Interviewer: The target is a DNA-(apurinic or apyrimidinic site) lyase from Planctomycetia: MPEGHKTHFLARQHTDWFAGQSLKVTSPQGRFRGDARKVSGRVMDRCEAIGKHLFYHFENDRLIHVHLGRYGKYRMHSTPPPAPVGLVRMRWVGQTWSLDLNGPTTCRVIDRQTREEVIGKLGPDPLAEGSPARKKALVWETVRVSGKPIGALVLDQSVVAGVGNIFRAELFFELGLDPRTPGIELGKATFDSLWKSLVKMMRTGLKYGKIITVTAKEAGAPRATLEGRDRFRVYGKASCPRCDRSIETIEIAARKLYWCPGCQG

The starting nanobody, numbered sequentially along its chain: EVQLVESGGGVVQPGGSLRLSCVASRIPVRFNNMAWYRQTPGNQRDWLATILFGGDTEYADSVKGRFTVSRDNAKNTVYLQMNSLRPEDTALYYCRDTFFDYWGQGTLVTVSS

Predicted structure:
């Protein structure tokens, strides 16, 4: 599941591997072919992540805008790359490394104005540059007046960018917070705890390149070795690790939310 | 195709040192999560050390302070420096790319008492 930790991880990785290089950009499946021609042969300056969006800045003031969605996947190859595997939307060939993208929700060339329009619809990204205090304040001002449940608000990319279903479930479990609590009823002390935990979780996810919410002590193993559901406390689990009651699901903002009614209700 | 090739294994006396190398072909080690494991006959592979894409390192308690993982991006190589070796460090040592999930073939280290 690509959430904001993943996009920031990829942005750093792809900037390091490709910045300053002229890239040959193609679309083996064909759907990106017209847009690929707008940037092929140009230097890619950097990749940035904002929320769940990736923006690849090219020297001619054009950007490749990617949103991986649920199924988007990159594959790396040494140059020259092998024959494409599956429906490769975007292939680019650099000096040493080549990259294939399969199955993105969005893959297009845009200008700076379009980037500003996309970003303008997003709330603060906890992992992006900018004042931590200002980001927190902007999110609080939205939460404190909202009648929507906090479980809907944290998933809303216009409120806070980069939080998806795994971070949402793990965050509320850590806090013992009922996800049905309206924002206006949350209170500042609870919001401060929520914000602190969210930023810490997202930073840890970026550090490891995957979401890990358990401690090494809780898991009985080093965090670097954890895989699959062993990384989580509540997401996808049958039993609550704190109280042994069944983990249940509720639907909030059209997404299944794993929670423990005993700990959080 | 993708290969991780370990080398530098051999026979060493207790208290000695060895440096293992893992040369990667067709994937970068730079900004990638790379790990070392070892295996004794009849046992599961044991995790030893990881170097995360950002450069941070983590170690199993059994090797902390004695082993150091590092990488040389120019050579596309990951290293495991093993100091103060003990007979229980005798094993087949594997390099792993945990992000793309490739494994090497292993290099044998024997610490004779």
């Amino acid at each position: 599941m690509p959430e904001g930790h993943k996009t920031h991880f990829l942005a750093r990785q792809h900037t390091d591997w490709f910045a300053g290089q002229s890239l040959k950009v193609t679309s083996p499946q064909g759907r990106f072919r017209g847009d690929a021609r707008k940037v092929s042969g140009r230097v890619m300056d950097r990749c940035e992540a904002i929320g769940k969006h990736l923006f690849y800045h090219f020297e001619n003031d054009r950007l490749i805008h990617v949103h991986l969605g649920r199924y988007g996947k990159y594959r790396m190859h040494s140059t020259p790359p092998p024959a494409p595997v599956g429906l490769v939307r975007m292939r680019w060939v650099g000096q040493t490394w080549s990259l294939d993208l399969n199955g993105p929700t969005t893959c297009r060339v845009i200008d700076r104005q379009t980037r500003e329009e996309v970003i303008g619809k997003l709330g603060p990204d906890p992992l992006a540059e900018g004042s931590p205090a200002r980001k927190k304040a902007l999110v609080w001002e939205t939460v404190r007046v909202s009648g929507k449940p906090i479980g809907a608000l944290v998933l809303d990319q216009s409120v806070v960018a980069g939080v998806g279903n795994i971070f949402r479930a793990e965050l509320f479990f850590e806090l013992g917070l009922d996800p049905r609590t309206p924002g206006i009823e949350l209170g500042k002390a609870t919001f401060d705890s929520l914000w602190k935990s969210l930023v810490k979780m997202m930073r840890t996810g970026l550090k490891y390149g995957k979401i890990i919410t358990v401690t090494a002590k809780e898991a009985g193993a080093p965090r670097a070795t954890l895989e699959g559901r062993d990384r989580f406390r509540v997401y996808g689990k049958a039993s609550c690790p704190r109280c042994d009651r069944s983990i249940e699901t509720i639907e909030i903002a059209a997404r299944k939310l794993y929670w423990c009614p005993g700990c959080q209700g | 195709e993708v290969q991780l090739v370990e080398s530098g294994g051999g026979v060493v006396q207790p208290g000695g040192s060895l440096r293992l190398s893992c040369v990667a072909s067709r994937i970068p080690v730079r900004f990638n999560n790379m790990a070392w494991y070892r295996q004794t006959p009849g046992n599961q592979r044991d995790w030893l050390a990881t170097i995360l894409f950002g450069g941070d390192t983590e170690y199993a308690d059994s090797v902390k302070g004695r082993f150091t993982v590092s990488r040389d991006n120019a050579k596309n190589t990951v290293y495991l420096q093993m100091n103060s070796l003990r007979p229980e460090d005798t094993a087949l040592y594997y390099c792993r790319d945990t992000f793309f999930d490739y494994w090497g073939q292993g290099t044998l280290v024997t610490v004779s008492s």

Designer: All structures and binding changes here are computed, not measured in a lab.

Interviewer: Assume F31Q is introduced in CDR1. Is binding predicted to drop?

Designer: No, it's predicted to stay level, so Phe31 remains. Both residues hydrogen-bond through their backbone to target Gln13 and rest against Asp16. Glutamine also packs against Gln13, while contacts elsewhere come and go. The ring appears dispensable.

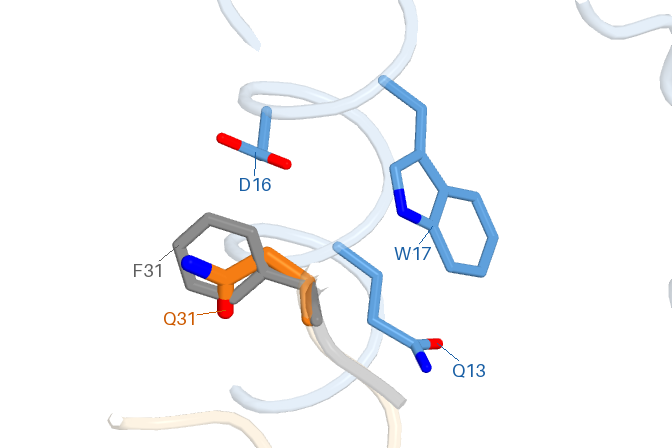
F31Q beside target Gln13, Asp16 and Trp17, with the old side chain gray, the new one orange and target residues blue. Throughout, dashed lines are the polar contacts of just the one model drawn; a bond that most other predictions lack is treated as absent in the text.

Interviewer: Is the P28I mutant, also in CDR1, a worse binder than the parent?

Designer: Yes, it's predicted to be worse, and we keep proline. Pro28 nestles against target Trp17, Met76 and Trp97, whereas the mutant cannot be placed reliably. Isoleucine is hydrophobic too, so proline's compact shape or backbone rigidity may matter.

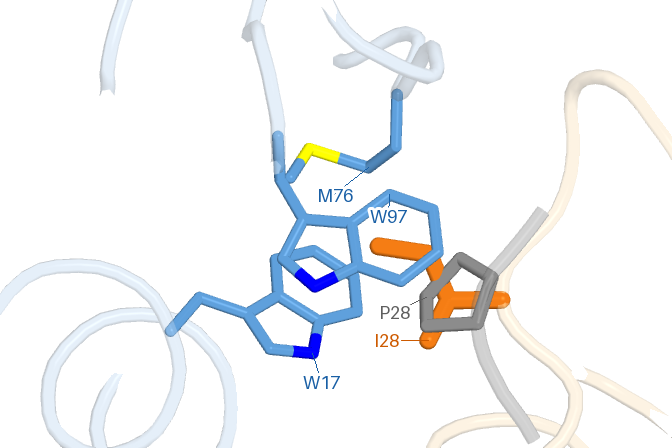
P28I with target Trp17, Met76 and Trp97.

Interviewer: Does binding get worse or better with N33W in CDR1?

Designer: Worse, the prediction says, so Asn33 stays. It hydrogen-bonds to the backbone of target Tyr208. The mutant yields no trustworthy complex, but tryptophan is plausibly too bulky to replace that small amide.

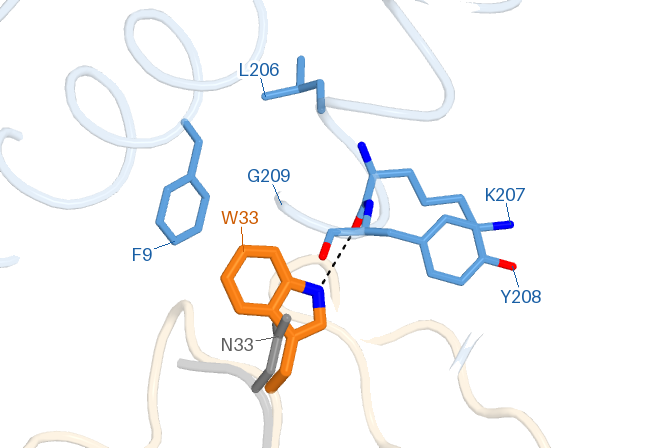
N33W near target Phe9, Lys207 and Tyr208.

Interviewer: Suppose we make F53L in CDR2. Is binding predicted to drop?

Designer: No, it should hold level, and the parent is unchanged. Phe53 lies against target Phe9, Leu206 and Lys207, while leucine retains only Phe9. With gains and losses elsewhere, the ring's extra reach seems worth little.

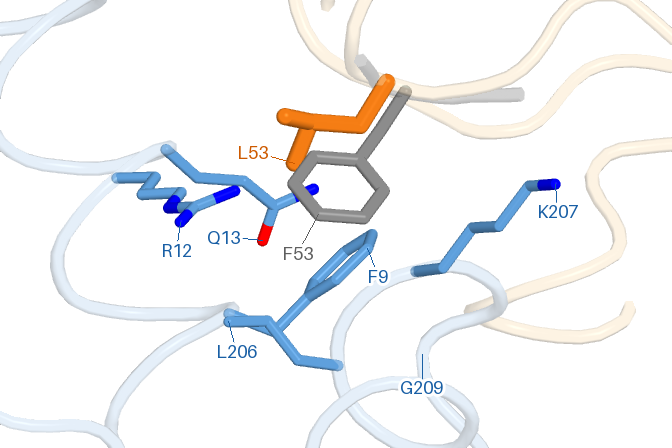
F53L near target Phe9, Leu206 and Lys207.

Interviewer: Is R26S, in CDR1, worse than the parent?

Designer: No, it's predicted to be better, and becomes the new parent. Arg26 packs against and hydrogen-bonds to target Ser78, while serine only grazes that strand and Trp97. The contacts don't explain the gain, though a long, flexible arginine may be costly to hold in place.

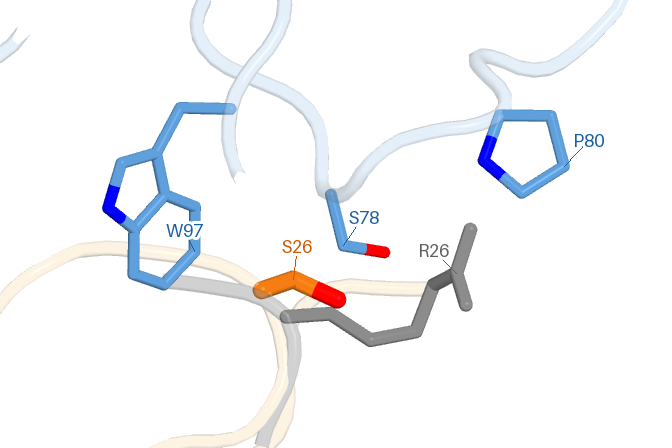
R26S near target Ser78, Pro80 and Trp97.

Interviewer: Does E58F in CDR2 make binding worse or better?

Designer: Neither, by prediction, so Glu58 stays. It packs against target Tyr208 and hydrogen-bonds to it and to the Ala224 backbone. Phenylalanine gives up the bonds but lies against both residues, so packing may compensate for lost polar contacts.

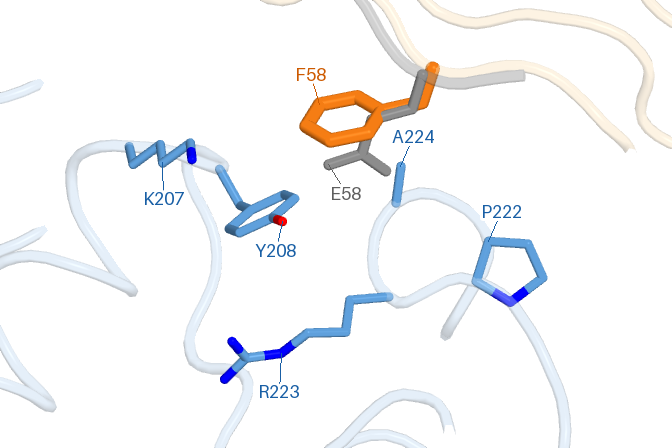
E58F with target Tyr208, Arg223 and Ala224.

Interviewer: Assume L52V goes into CDR2. Is binding predicted to drop?

Designer: Yes, it's predicted to drop sharply, so leucine remains. Leu52 rests on Lys207 and Tyr208 in a target helix, and the mutant finds no dependable binding position. Valine is shorter and branches nearer the backbone, so it may fail to fill that space.

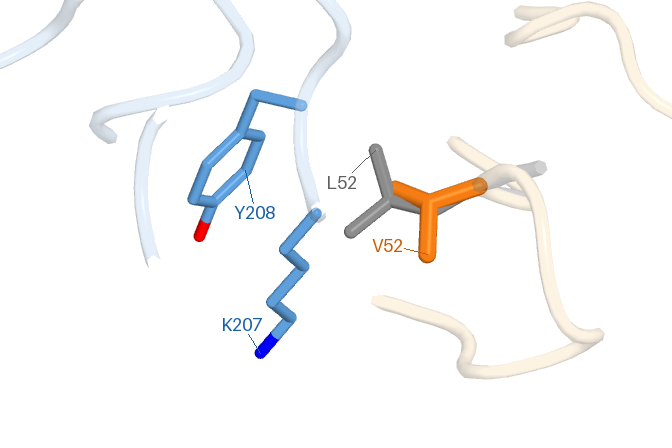
L52V with target Lys207 and Tyr208.

Interviewer: Is the F53S mutant worse than the parent?

Designer: No, it's predicted to be far better, and we carry it forward. In this parent, Phe53 touches target Phe9 and Arg12. Serine keeps only Phe9, and binder Glu58 gains packing against target Ala224. Since leucine makes no difference here, a much smaller or more polar residue may be what lets the loop settle.

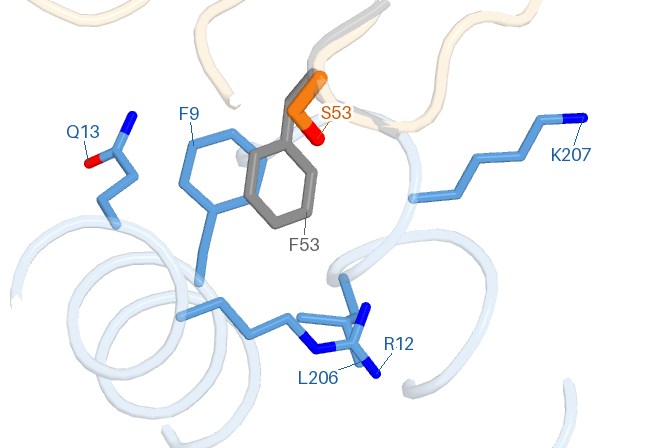
F53S near target Phe9, Arg12 and Lys207.

Interviewer: Is binding worse or better with F31N?

Designer: Better, as modelled, so this is now the parent. Asparagine preserves Phe31's backbone bond to target Gln13 and its packing on Asp16, and adds a hydrogen bond to Asp16. Binder Asn32 also engages target Gln13 and Trp17. Glutamine brings no gain here in the earlier parent, so the shorter amide may fit this helix better.

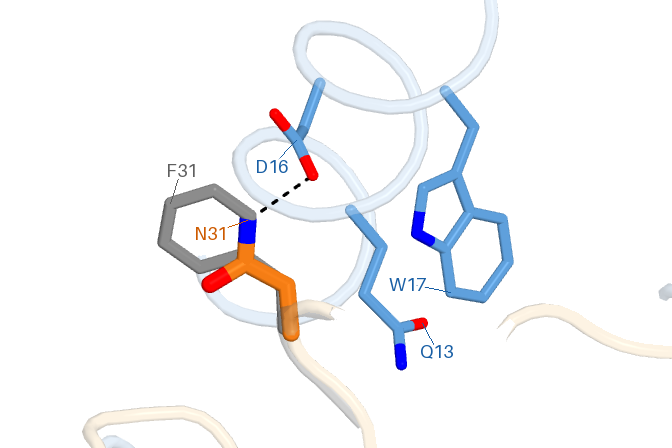
F31N with target Gln13, Asp16 and Trp17.

Interviewer: Say S53W is introduced. Is binding predicted to drop?

Designer: Yes, steeply in the prediction, so Ser53 stays. Tryptophan extends beyond target Phe9 to Arg12 and Leu206, and hydrogen-bonds to the Leu206 and Lys207 backbone. But binder Asp56 loses its packing on target Lys207, as does binder Phe99 on target Gln13. Bulk here may unseat the rest of the interface despite adding local contacts.

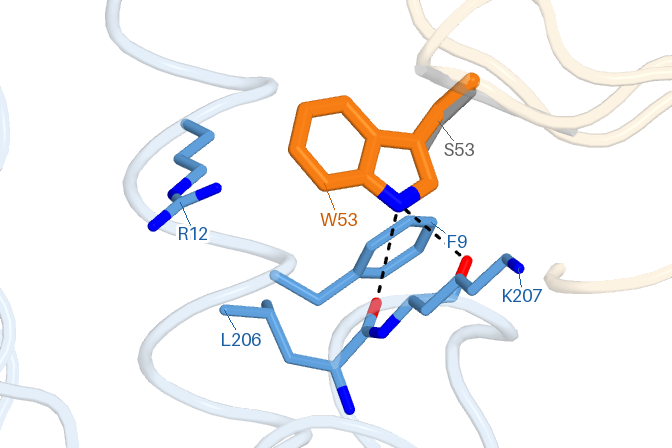
S53W with target Phe9, Arg12, Leu206 and Lys207.

Interviewer: Is F99H, in CDR3, worse than the parent?

Designer: Yes, it's predicted to be worse, and we keep Phe99. That ring spans target Lys6, Phe9, Leu10, Gln13 and Gly209. Histidine packs only against Phe9, and its hydrogen bond to Gln13 apparently cannot replace the broad, largely nonpolar contact.

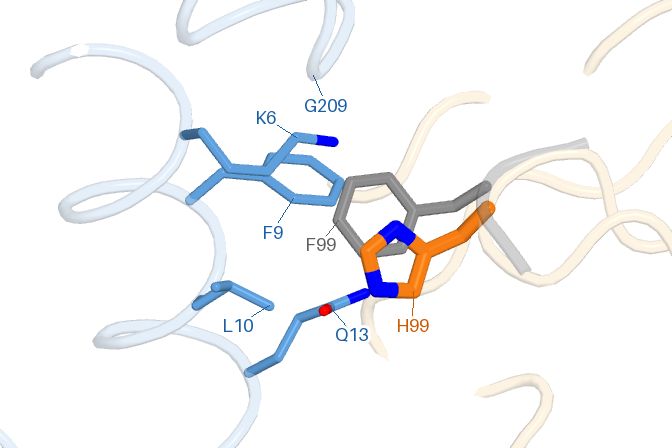
F99H with target Lys6, Phe9, Leu10, Gln13 and Gly209.

Interviewer: Does binding get worse or better with F100Y in CDR3?

Designer: Better, according to the prediction, making it the new parent. Tyrosine retains Phe100's packing on target Trp17 and Met76, extends it to Gln13 and Tyr74, and hydrogen-bonds to Gln13. The hydroxyl likely supplies a polar partner without sacrificing the ring.

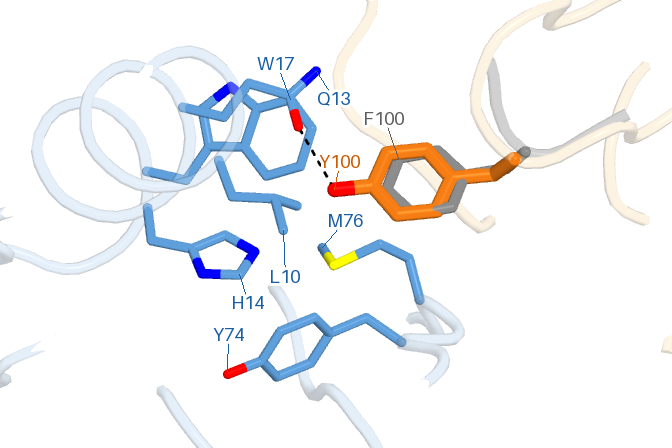
F100Y with target Gln13, Trp17, Tyr74 and Met76.

Interviewer: Assume Y59K is made in CDR2. Is binding predicted to drop?

Designer: No, it's expected to stay level, so Tyr59 remains. Either side chain merely brushes target Pro222, which probably explains the indifference.

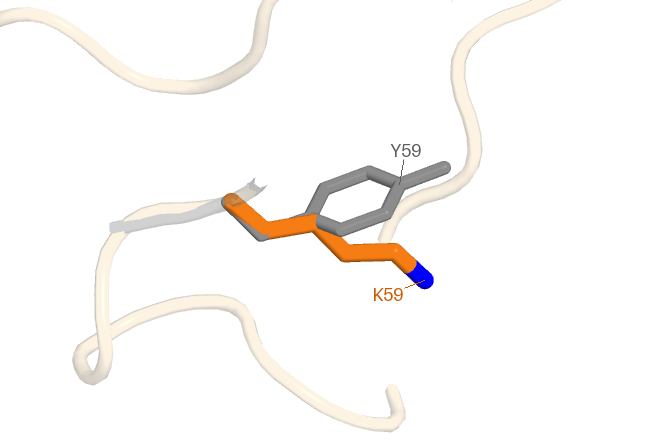
Y59K, with no target residue near enough to be drawn.

Interviewer: Is the Y102V mutant, in CDR3, worse than the parent?

Designer: No, it's predicted to be equivalent, and Tyr102 stays. Tyrosine lies against target Arg75 and hydrogen-bonds to the Met76 backbone, whereas valine makes no lasting contact. New contacts may offset that: binder Ser26 touches target His77, and binder Tyr37 hydrogen-bonds to target Glu227.

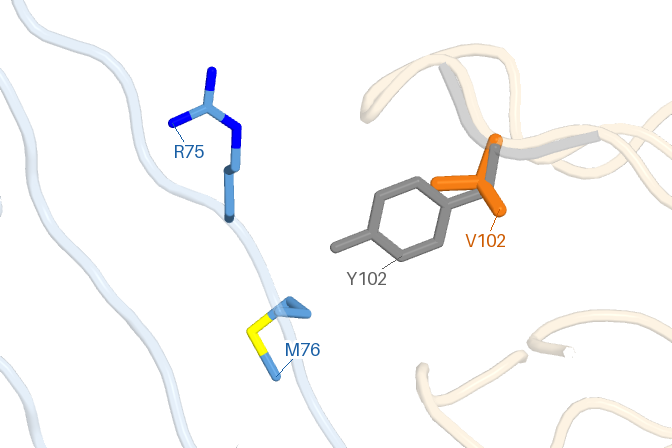
Y102V with target Arg75 and Met76.

Interviewer: Is binding worse or better with R30K in CDR1?

Designer: Neither, as computed, so we keep Arg30. Both residues pack against target Asp16, form a salt bridge with it, and hydrogen-bond through their backbone to Trp17. Either positive side chain seems to serve.

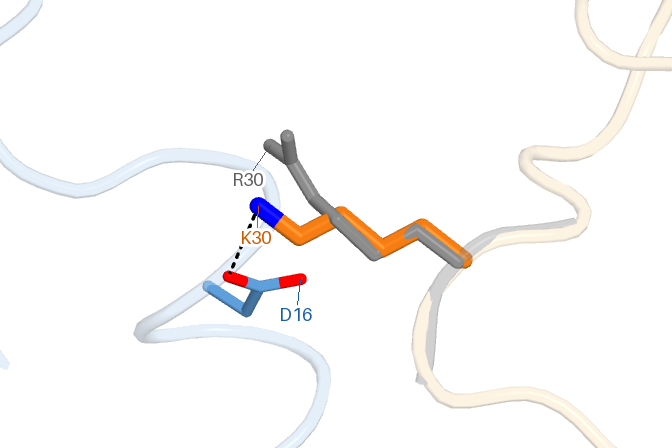
R30K with target Asp16.

Interviewer: Which design comes out best overall?

Designer: The one carrying R26S, F31N, F53S and F100Y. It has a confidently modelled interface and is predicted to bind far better than the start: EVQLVESGGGVVQPGGSLRLSCVASSIPVRNNNMAWYRQTPGNQRDWLATILSGGDTEYADSVKGRFTVSRDNAKNTVYLQMNSLRPEDTALYYCRDTFYDYWGQGTLVTVSS

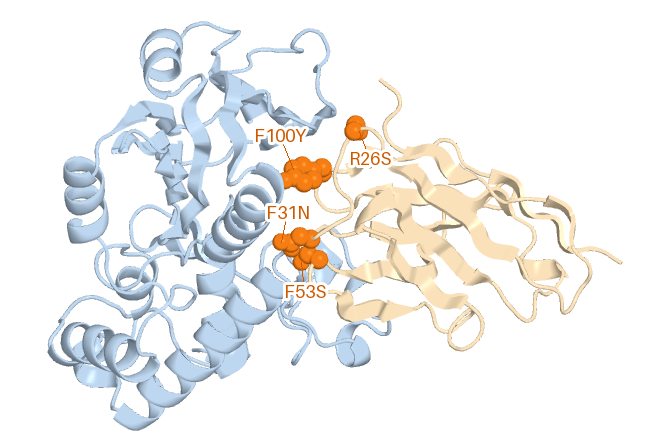
The final complex, target pale blue and binder pale orange, with side chains that differ from the start as orange spheres.

Interviewer: What does this target want from a binder?

Designer: The predictions favor well-fitted hydrophobic anchors: binder Pro28 against target Trp17, Met76 and Trp97, Leu52 against target Lys207 and Tyr208, and Phe99 across target Phe9 and Leu10. Binder Tyr100 adds aromatic packing and a hydrogen bond to target Gln13.

Around these, they favor asparagine at binder position 33, bonding to the target's Tyr208 backbone, and at 31, although its bond to target Asp16 is absent from the final model. Position 30 accepts arginine or lysine opposite that aspartate, while 26 and 53 do best with small serine. Positions 58, 59 and 102 tolerate the swaps tried.

They argue against tryptophan at 33 or 53, isoleucine at 28, valine at 52 and histidine at 99. Extra contacts alone don't ensure better predicted binding, and beside target Phe9 the smallest side chain tried at binder position 53 fares best.